Designing a nanobody against a MoaD/ThiS family protein

The target was a MoaD/ThiS family protein from Paenibacillaceae, and its binding site lay mostly in loops.

Target sequence: MRIEASVPGLLTDCTGGRAKFPLEADTLREALDRMFSDYPLLKRHVYNENGEVRKHVLLCYNKDNIDWLDDLDIPLRPGDKLFVMQLVSGG

Starting nanobody (VHH): QVQLQESGGGLVQAGGSLRLSCAASGRTDSIGIMGWFRQAPGKEREFVAAIKWSGGGTKYVDSVKGRFTISRDNSKNTVYLEMNSLKPEDTAVYYCGAGPPNHYNPYYPDLYAYWGQGTQVTVSS

Structure prediction before any mutation:
């Protein structure tokens, strides 16, 4: 399954200058693994050294915050969206 | 306003168990997430566990996975932390925090709007 992933403009340096890019995967887990394997610097901007999502970062699958999903072995469907957001910094 | 009251702390031997409670009152319809944090002397408040108020999600720091369980009872507006196989490194003041419905990151204490006064947990060797 081919889906579109996206990052905010502040993180395009981590994704080869591309704000939107395709991923080929069958499940959400595989899509995440491929995205962070393809773009390891993006992984460092999303997660801290303890594997926790960084304070002002949100990683979403459709309308769901991925950090709160119990199971990532979700089959992908056409039109599914995977994206990184950066929330307003509190300082 | 939301008011939080912790209870259940105490002194316990290593390997023992405790159950902490955090009762919420006031505008509890404005709660989206409840979390437990702990603070040892001279350290910053660190994340322990969190639960979505509506259900369907829990988070734990790695050092407590398999030993601690967070749960909720919405009929009593209460969140629990069941602590098993306690170790001296678990000694701290435990704080309950409440955050808004808009899903923010559970790991950071300054994203929580309301706090209890804390309850001491002391684990002796």
């Amino acid at each position: 399954m081919r889906i579109e992933a996206s990052v905010p403009g502040l993180l395009t340096d981590c994704t080869g200058g591309r704000a939107k890019f395709p991923l080929e995967a069958d499940t959400l887990r595989e899509a995440l693994d491929r995205m962070f394997s393809d773009y390891p610097l993006l992984k460092r901007h999303v997660y801290n050294e303890n594997g926790e999502v960084r304070k002002h970062v949100l990683l979403c699958y459709n309308k769901d915050n991925i950090d709160w999903l119990d199971d990532l072995d979700i089959p992908l469907r056409p039109g599914d969206k995977l994206f990184v957001m950066q929330l307003v910094s509190g300082g | 306003q939301v008011q939080l009251q912790e209870s259940g702390g105490g002194l316990v031997q290593a390997g023992g168990s405790l159950r902490l409670s955090c009762a919420a009152s006031g505008r509890t319809d404005s709660i989206g997430i409840m979390g437990w944090f702990r603070q040892a002397p001279g350290k910053e408040r660190e994340f322990v566990a969190a639960i979505k108020w509506s259900g369907g999600g829990t988070k734990y720091v790695d050092s407590v996975k398999g030993r601690f369980t967070i749960s909720r009872d919405n009929s009593k507006n209460t969140v629990y932390l069941e602590m098993n196989s306690l170790k001296p490194e678990d000694t701290a003041v435990y704080y309950c925090g409440a955050g808004p419905p808009n899903h923010y990151n559970p790991y950071y204490p300054d994203l929580y709007a309301y706090w209890g006064q804390g309850t001491q947990v002391t684990v002796s060797s």

Numbering ran sequentially along each chain, not by an antibody scheme. The site comprised target N48, E52 to K55, D64 to D70 and L87 in loops, with V57 and L58 in strands. All structures and binding outcomes here were computed, not measured.

At the start, the binder's three CDR loops met at target W68, while CDR3 also hydrogen-bonded to the target backbone from V53 to K55. Each mutant carried substitutions in the binder and was compared with its parent, the best design so far.

The first mutant combined I33R, I51L, G56P and L111V. Binder I33 had rested against target W68 and L111 against target K55, while I51 and G56 only grazed the site. The set was predicted to weaken binding. No reliable pose emerged, so the cause stayed unclear.

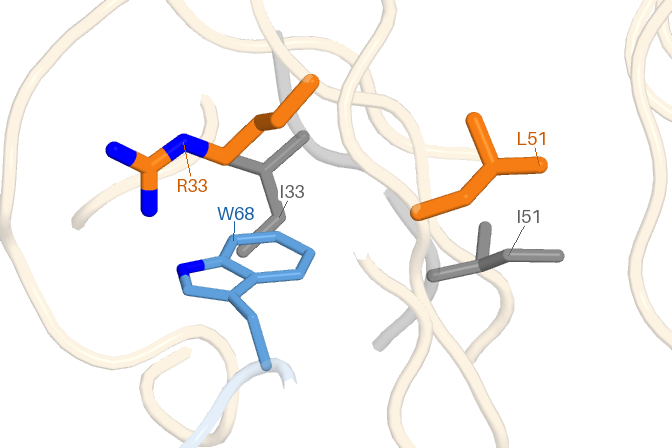
I33R and I51L near target W68, with old side chains gray, new ones orange and target residues blue. Here and below, any dashes link polar atoms that lie close in one sampled model; the discussion ignores those that don't recur across predictions.

Next came T58V, H103R, Y107N and Y108D. In CDR3, Y107 had hydrogen-bonded to target D67 and Y108 to the target backbone; the other two residues made little or no contact. With these substitutions, the binder was expected to bind less tightly. Its placement was uncertain, but losing two aromatic rings may have cost packing.

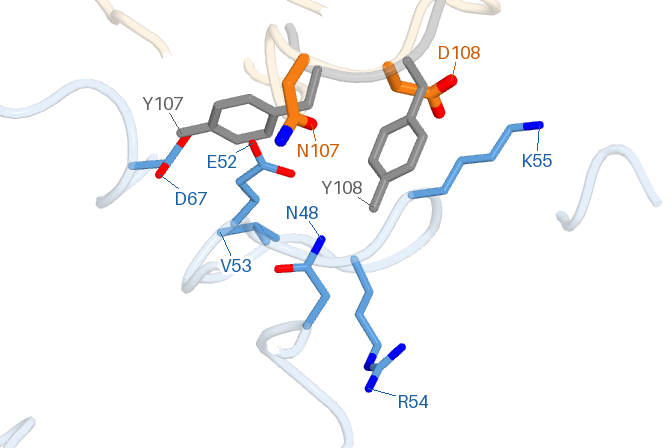
Y108D and Y107N, overlaid on the parent's pose, with target N48, E52 to K55 and D67.

G56F, Y104F, Y107F and Y108E changed those two tyrosines again, along with peripheral G56 and with Y104, which had lain against target L87. The parent was predicted to remain the better binder. The mutant could not be placed confidently, though the missing hydroxyls at 107 and 108 were plausible liabilities.

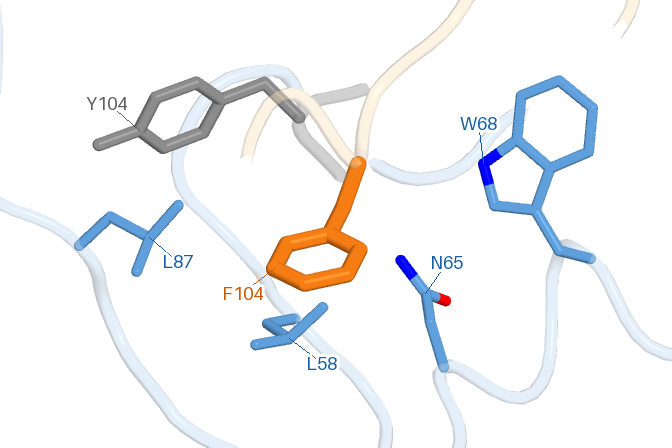
Y104F, overlaid on the parent's pose, with target L58, N65, W68 and L87.

Another mutant carried K59R in CDR2 with H103V and N105H in CDR3. K59 had formed a salt bridge with target D67, N105 had bonded to the backbone of target V53 and R54, and H103 had no stable contact. Predicted binding was enhanced, and this mutant became the parent. R59 kept the lysine's contacts, and V103 brushed target W68. H105 lay against target V53 and K55 and hydrogen-bonded to target D67 and the backbone of R54 and V57. A ring that both packs and hydrogen-bonds may have suited this spot, although its effect was not isolated and neighboring contacts also shifted.

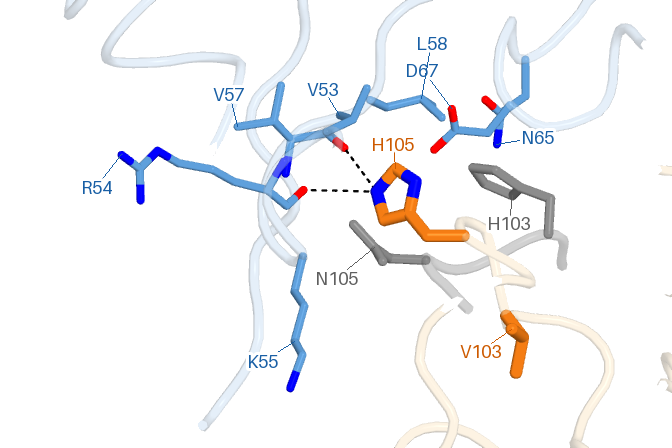
N105H and H103V among target V53, R54, K55, V57 and D67.

I33V, A50I, I51Y and T58M all lay around target W68, which I33 and A50 had pressed against and the others had skimmed. Together they were predicted to weaken binding greatly. There was no dependable pose, but the added bulk in CDR2 may have crowded the tryptophan.

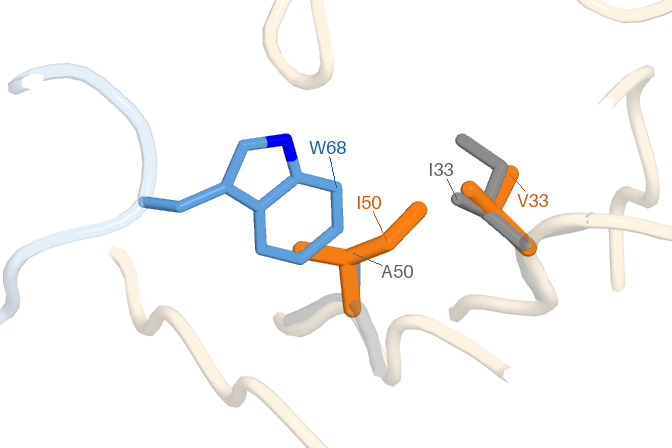
A50I and I33V, overlaid on the parent's pose, beside target W68.

K52R, Y104D, P106R and L111Q followed. Binder K52 and P106 had flanked target W68, Y104 had covered target L58 and L87, and L111 had grazed target K55. This mutant was expected to bind far less tightly. Its contacts were unresolved; charges at 104 and 106 were probably poor replacements for rings on a nonpolar surface.

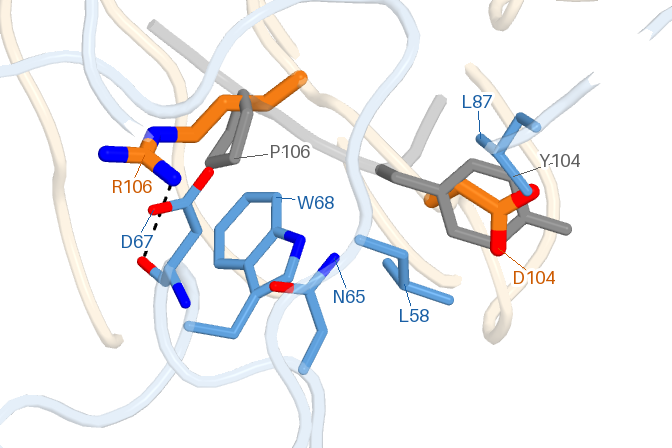
Y104D and P106R with target L58, N65, D67, W68 and L87.

R59K, Y104H and Y107R altered two partners of target D67 and the ring over the target leucines. The models favored the parent as the binder. They gave no trustworthy pose to explain why.

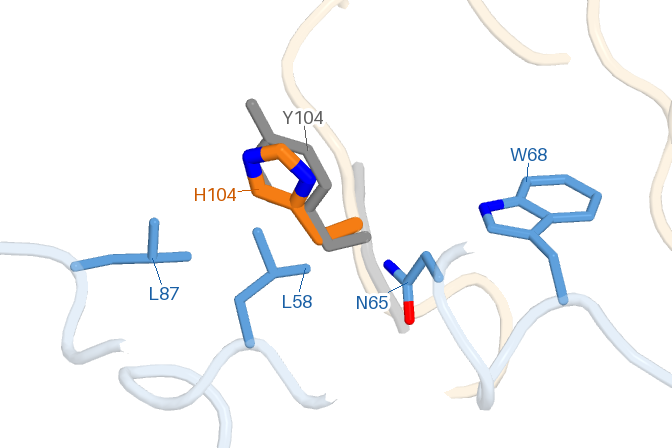
Y104H with target L58, N65, W68 and L87.

The same R59K, Y104H and Y107R were then joined by G57T, at a glycine that had brushed target W68. Predicted binding was diminished relative to the parent. T57 added no new contact, and H104 kept the tyrosine's contacts. K59 lost the salt bridge to target D67, while R107 gained one but gave up hydrogen bonds to D67 and the target V53 backbone. The new charge pair apparently did not repay those losses.

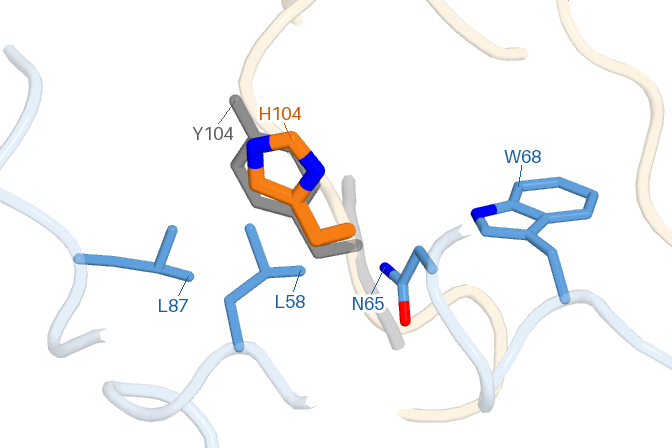
Y104H in the mutant carrying G57T, with target L58, N65, W68 and L87.

K52L, V103T and H105N changed two neighbors of target W68 and the histidine that had reached from target V53 to D67. The combination was predicted to weaken binding. L52 still met W68, but T103 had no steady partner. N105 bonded only to the target backbone, without the ring's packing or its bond to D67, which supported a role for histidine here.

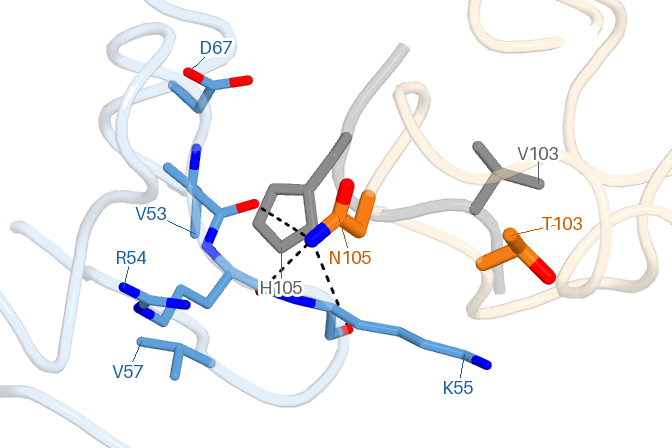
H105N and V103T with target V53, R54, K55, V57 and D67.

I33V was then made alone, at the CDR1 residue resting on target W68. With it, the binder was expected to bind more tightly, and it was carried forward. V33 still lay against W68, so the contacts did not explain the gain; a side chain one carbon smaller perhaps fitted more easily. The earlier loss with I33V therefore probably came from the accompanying CDR2 substitutions.

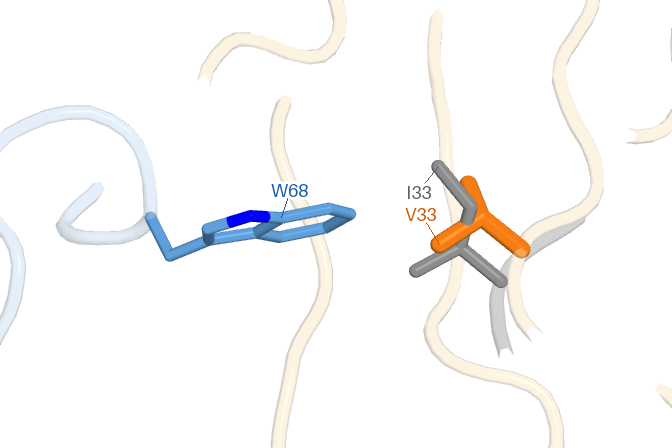
I33V beside target W68.

R59K, Y107F and Y108L replaced three hydrogen-bonding residues. R59 and Y107 had bonded to target D67, Y108 to target N48, and both tyrosines to the target V53 backbone. The parent was predicted to be the better binder. All three new residues still touched the target, and K59 bonded to the backbone of target L69, but the earlier bonds and the salt bridge to D67 were gone. Packing seemed a poor substitute on this polar surface.

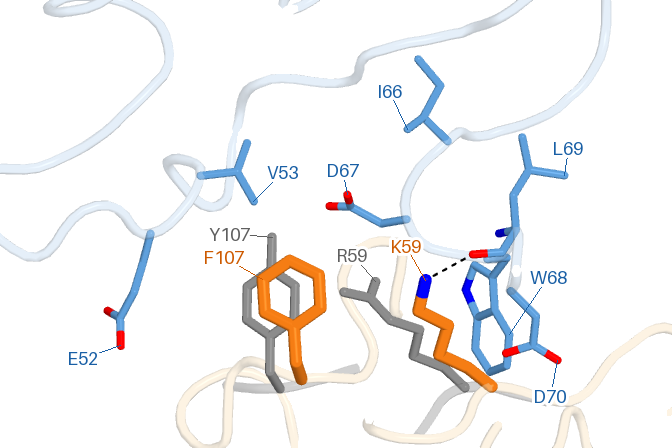
R59K and Y107F with target E52, V53, D67, W68 and L69.

G55D, G57R and T58R in CDR2 came with D110S in CDR3. The three CDR2 residues had made at most glancing contact, whereas D110 had formed a salt bridge with target K55. Modelled binding was enhanced, and all four entered the parent. R57 formed a salt bridge with target D64, and S110 held target K55 by a hydrogen bond. Binder D55 and R58 stayed peripheral, making the new charge pair a likely, though unisolated, cause.

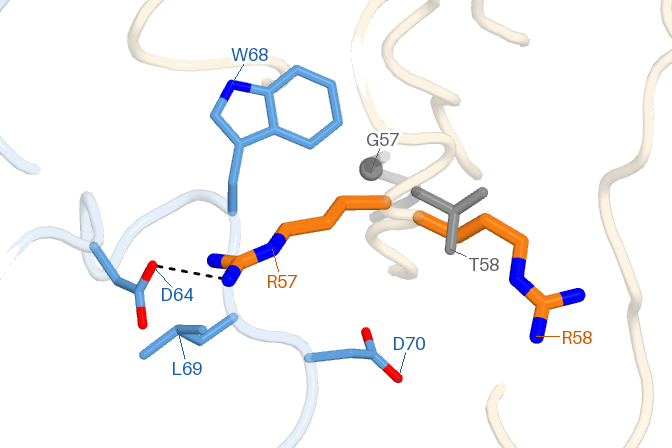
G57R and T58R with target D64, W68, L69 and D70.

V33L, A50H and I51V returned to target W68, which V33 and A50 had contacted closely and I51 only faintly. They were predicted to weaken binding sharply. No pose was reliable, but enlarging positions 33 and 50 again suggested crowding.

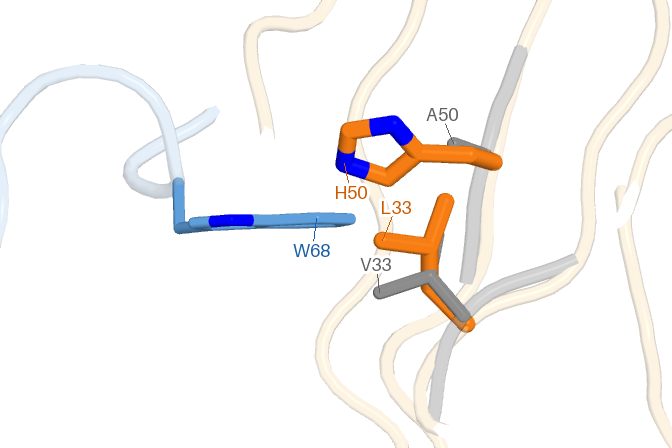
A50H and V33L, overlaid on the parent's pose, beside target W68.

The next mutant held R58Y, R59K, H105S and Y108W. Binder R58 had been peripheral, R59 and H105 had engaged target D67, and Y108 had bonded to target N48 and V53. It was expected to bind far less tightly. K59 paired with target D70 instead of D67, S105 kept a bond to D67 but lost those to the target backbone, and W108 merely lay against target K55. Framework bonds to target D70 also vanished, so the loss probably reflected a broadly disrupted network.

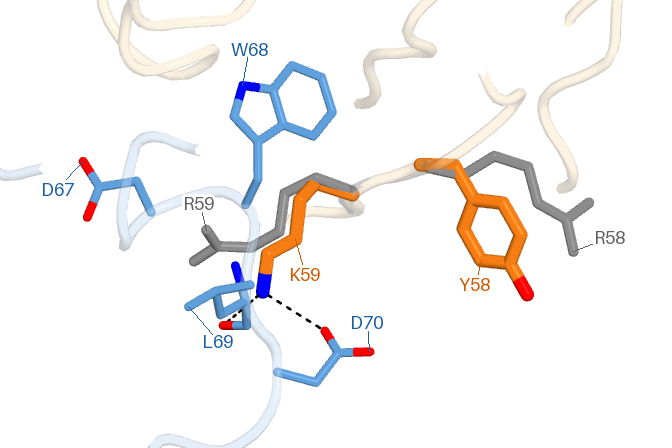
R59K and R58Y, with the parent overlaid on the mutant's pose, near target D67 to D70.

V33F, K52Y and V103W placed aromatic rings at three positions that had contacted target W68, the last through a backbone hydrogen bond. The parent was predicted to be by far the better binder. The geometry was uncertain, but there was probably too little room for three more rings.

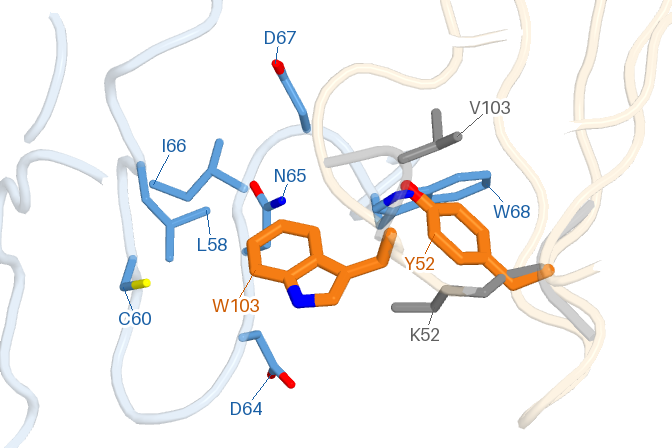
V103W and K52Y, overlaid on the parent's pose, with target L58, C60 and D64 to W68.

N102D changed a CDR3 residue with no stable target contact. Predicted binding was roughly preserved, and the parent was retained. D102 also found no partner, which probably explained the tolerance, although binder Y108 stopped packing against target E52.

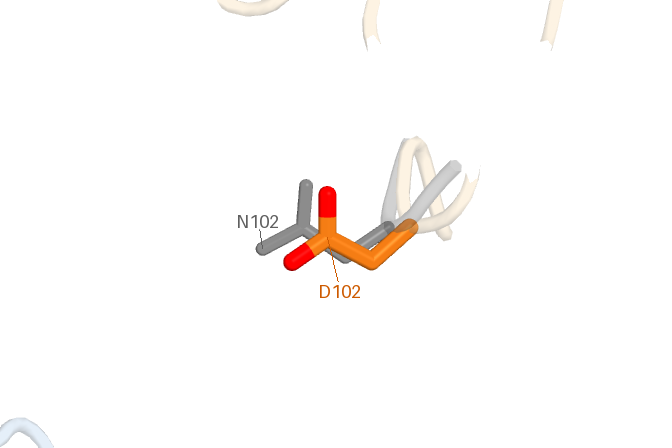
N102D, with no target residue near enough to draw.

I51R, K52R, N102D and L111E were then combined. Binder K52 had leaned on target W68 and I51 had grazed it, while the other two had no lasting contact. The set was predicted to improve binding and was kept. The contacts were essentially unchanged and did not explain the gain. The flat guanidinium group of R52 may have suited the tryptophan ring, but K52R was never tested alone and had also appeared in a much poorer mutant.

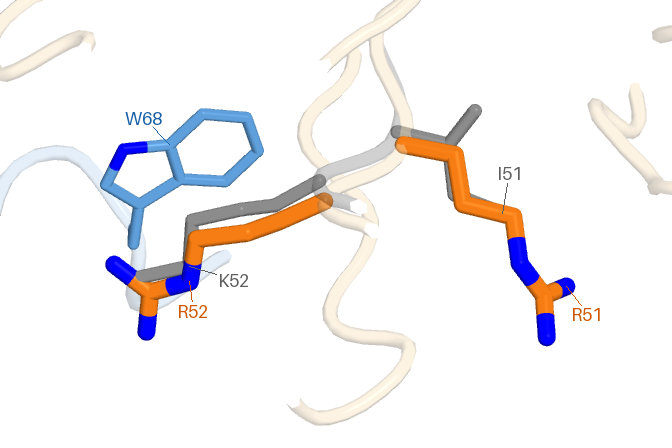
K52R and I51R beside target W68.

V33I, R57M, Y104H and P106M came next. Binder V33, R57 and P106 had all touched target W68, R57 had also paired with target D64, and Y104 had covered target L58 and L87. With these substitutions, the binder was expected to bind much less tightly. No convincing pose emerged, but methionine could not keep the salt bridge, and V33I reversed an earlier predicted gain.

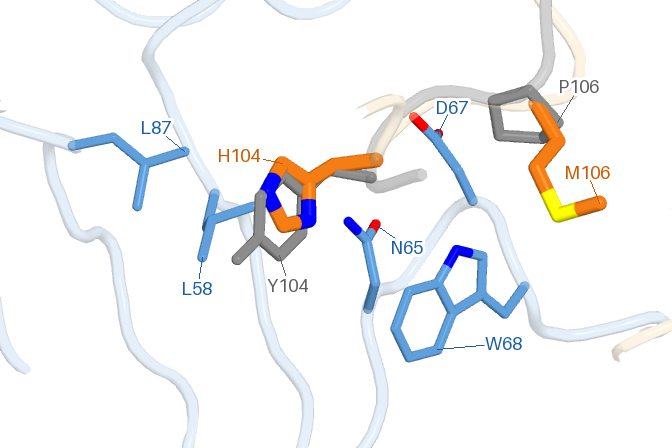
Y104H and P106M with target L58, N65, D67, W68 and L87.

The best design overall carried I33V, I51R, K52R, G55D, G57R, T58R, K59R, N102D, H103V, N105H, D110S and L111E. It had a confidently modelled interface and was predicted to bind far better than the starting nanobody.

Final sequence: QVQLQESGGGLVQAGGSLRLSCAASGRTDSIGVMGWFRQAPGKEREFVAARRWSDGRRRYVDSVKGRFTISRDNSKNTVYLEMNSLKPEDTAVYYCGAGPPDVYHPYYPSEYAYWGQGTQVTVSS

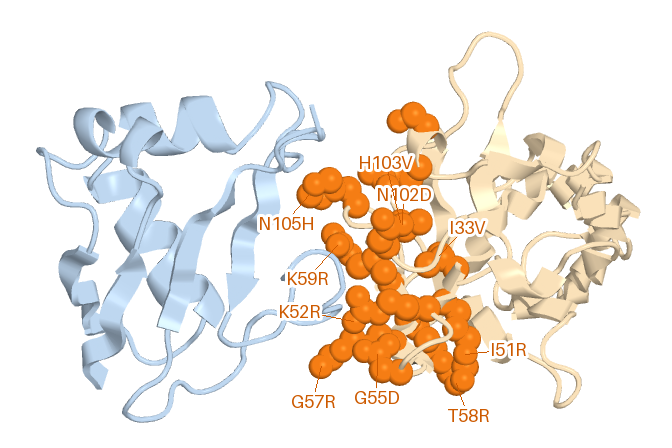
The final complex, with the target pale blue, the binder pale orange and side chains that differ from the start as orange spheres.

The predictions favored a binder that enclosed target W68 with compact V33, A50, V103 and P106, with R52 alongside. They favored arginines at binder positions 57 and 59 to pair with target D64 and D67. In CDR3 they favored Y104 over target L58 and L87, and rings able to hydrogen-bond at H105, Y107 and Y108, which together engaged target N48, D67 and the backbone around V53. Binder S110 bonded to target K55, and framework Y60 and K65 to target D70.

The predictions disfavored mutants that added bulk at binder positions 33 and 50, replaced Y104 or P106, returned position 59 to lysine, or stripped hydrogen bonds from 105, 107 and 108. Most of these preferences were inferred from grouped substitutions; only valine at 33 was predicted to help on its own.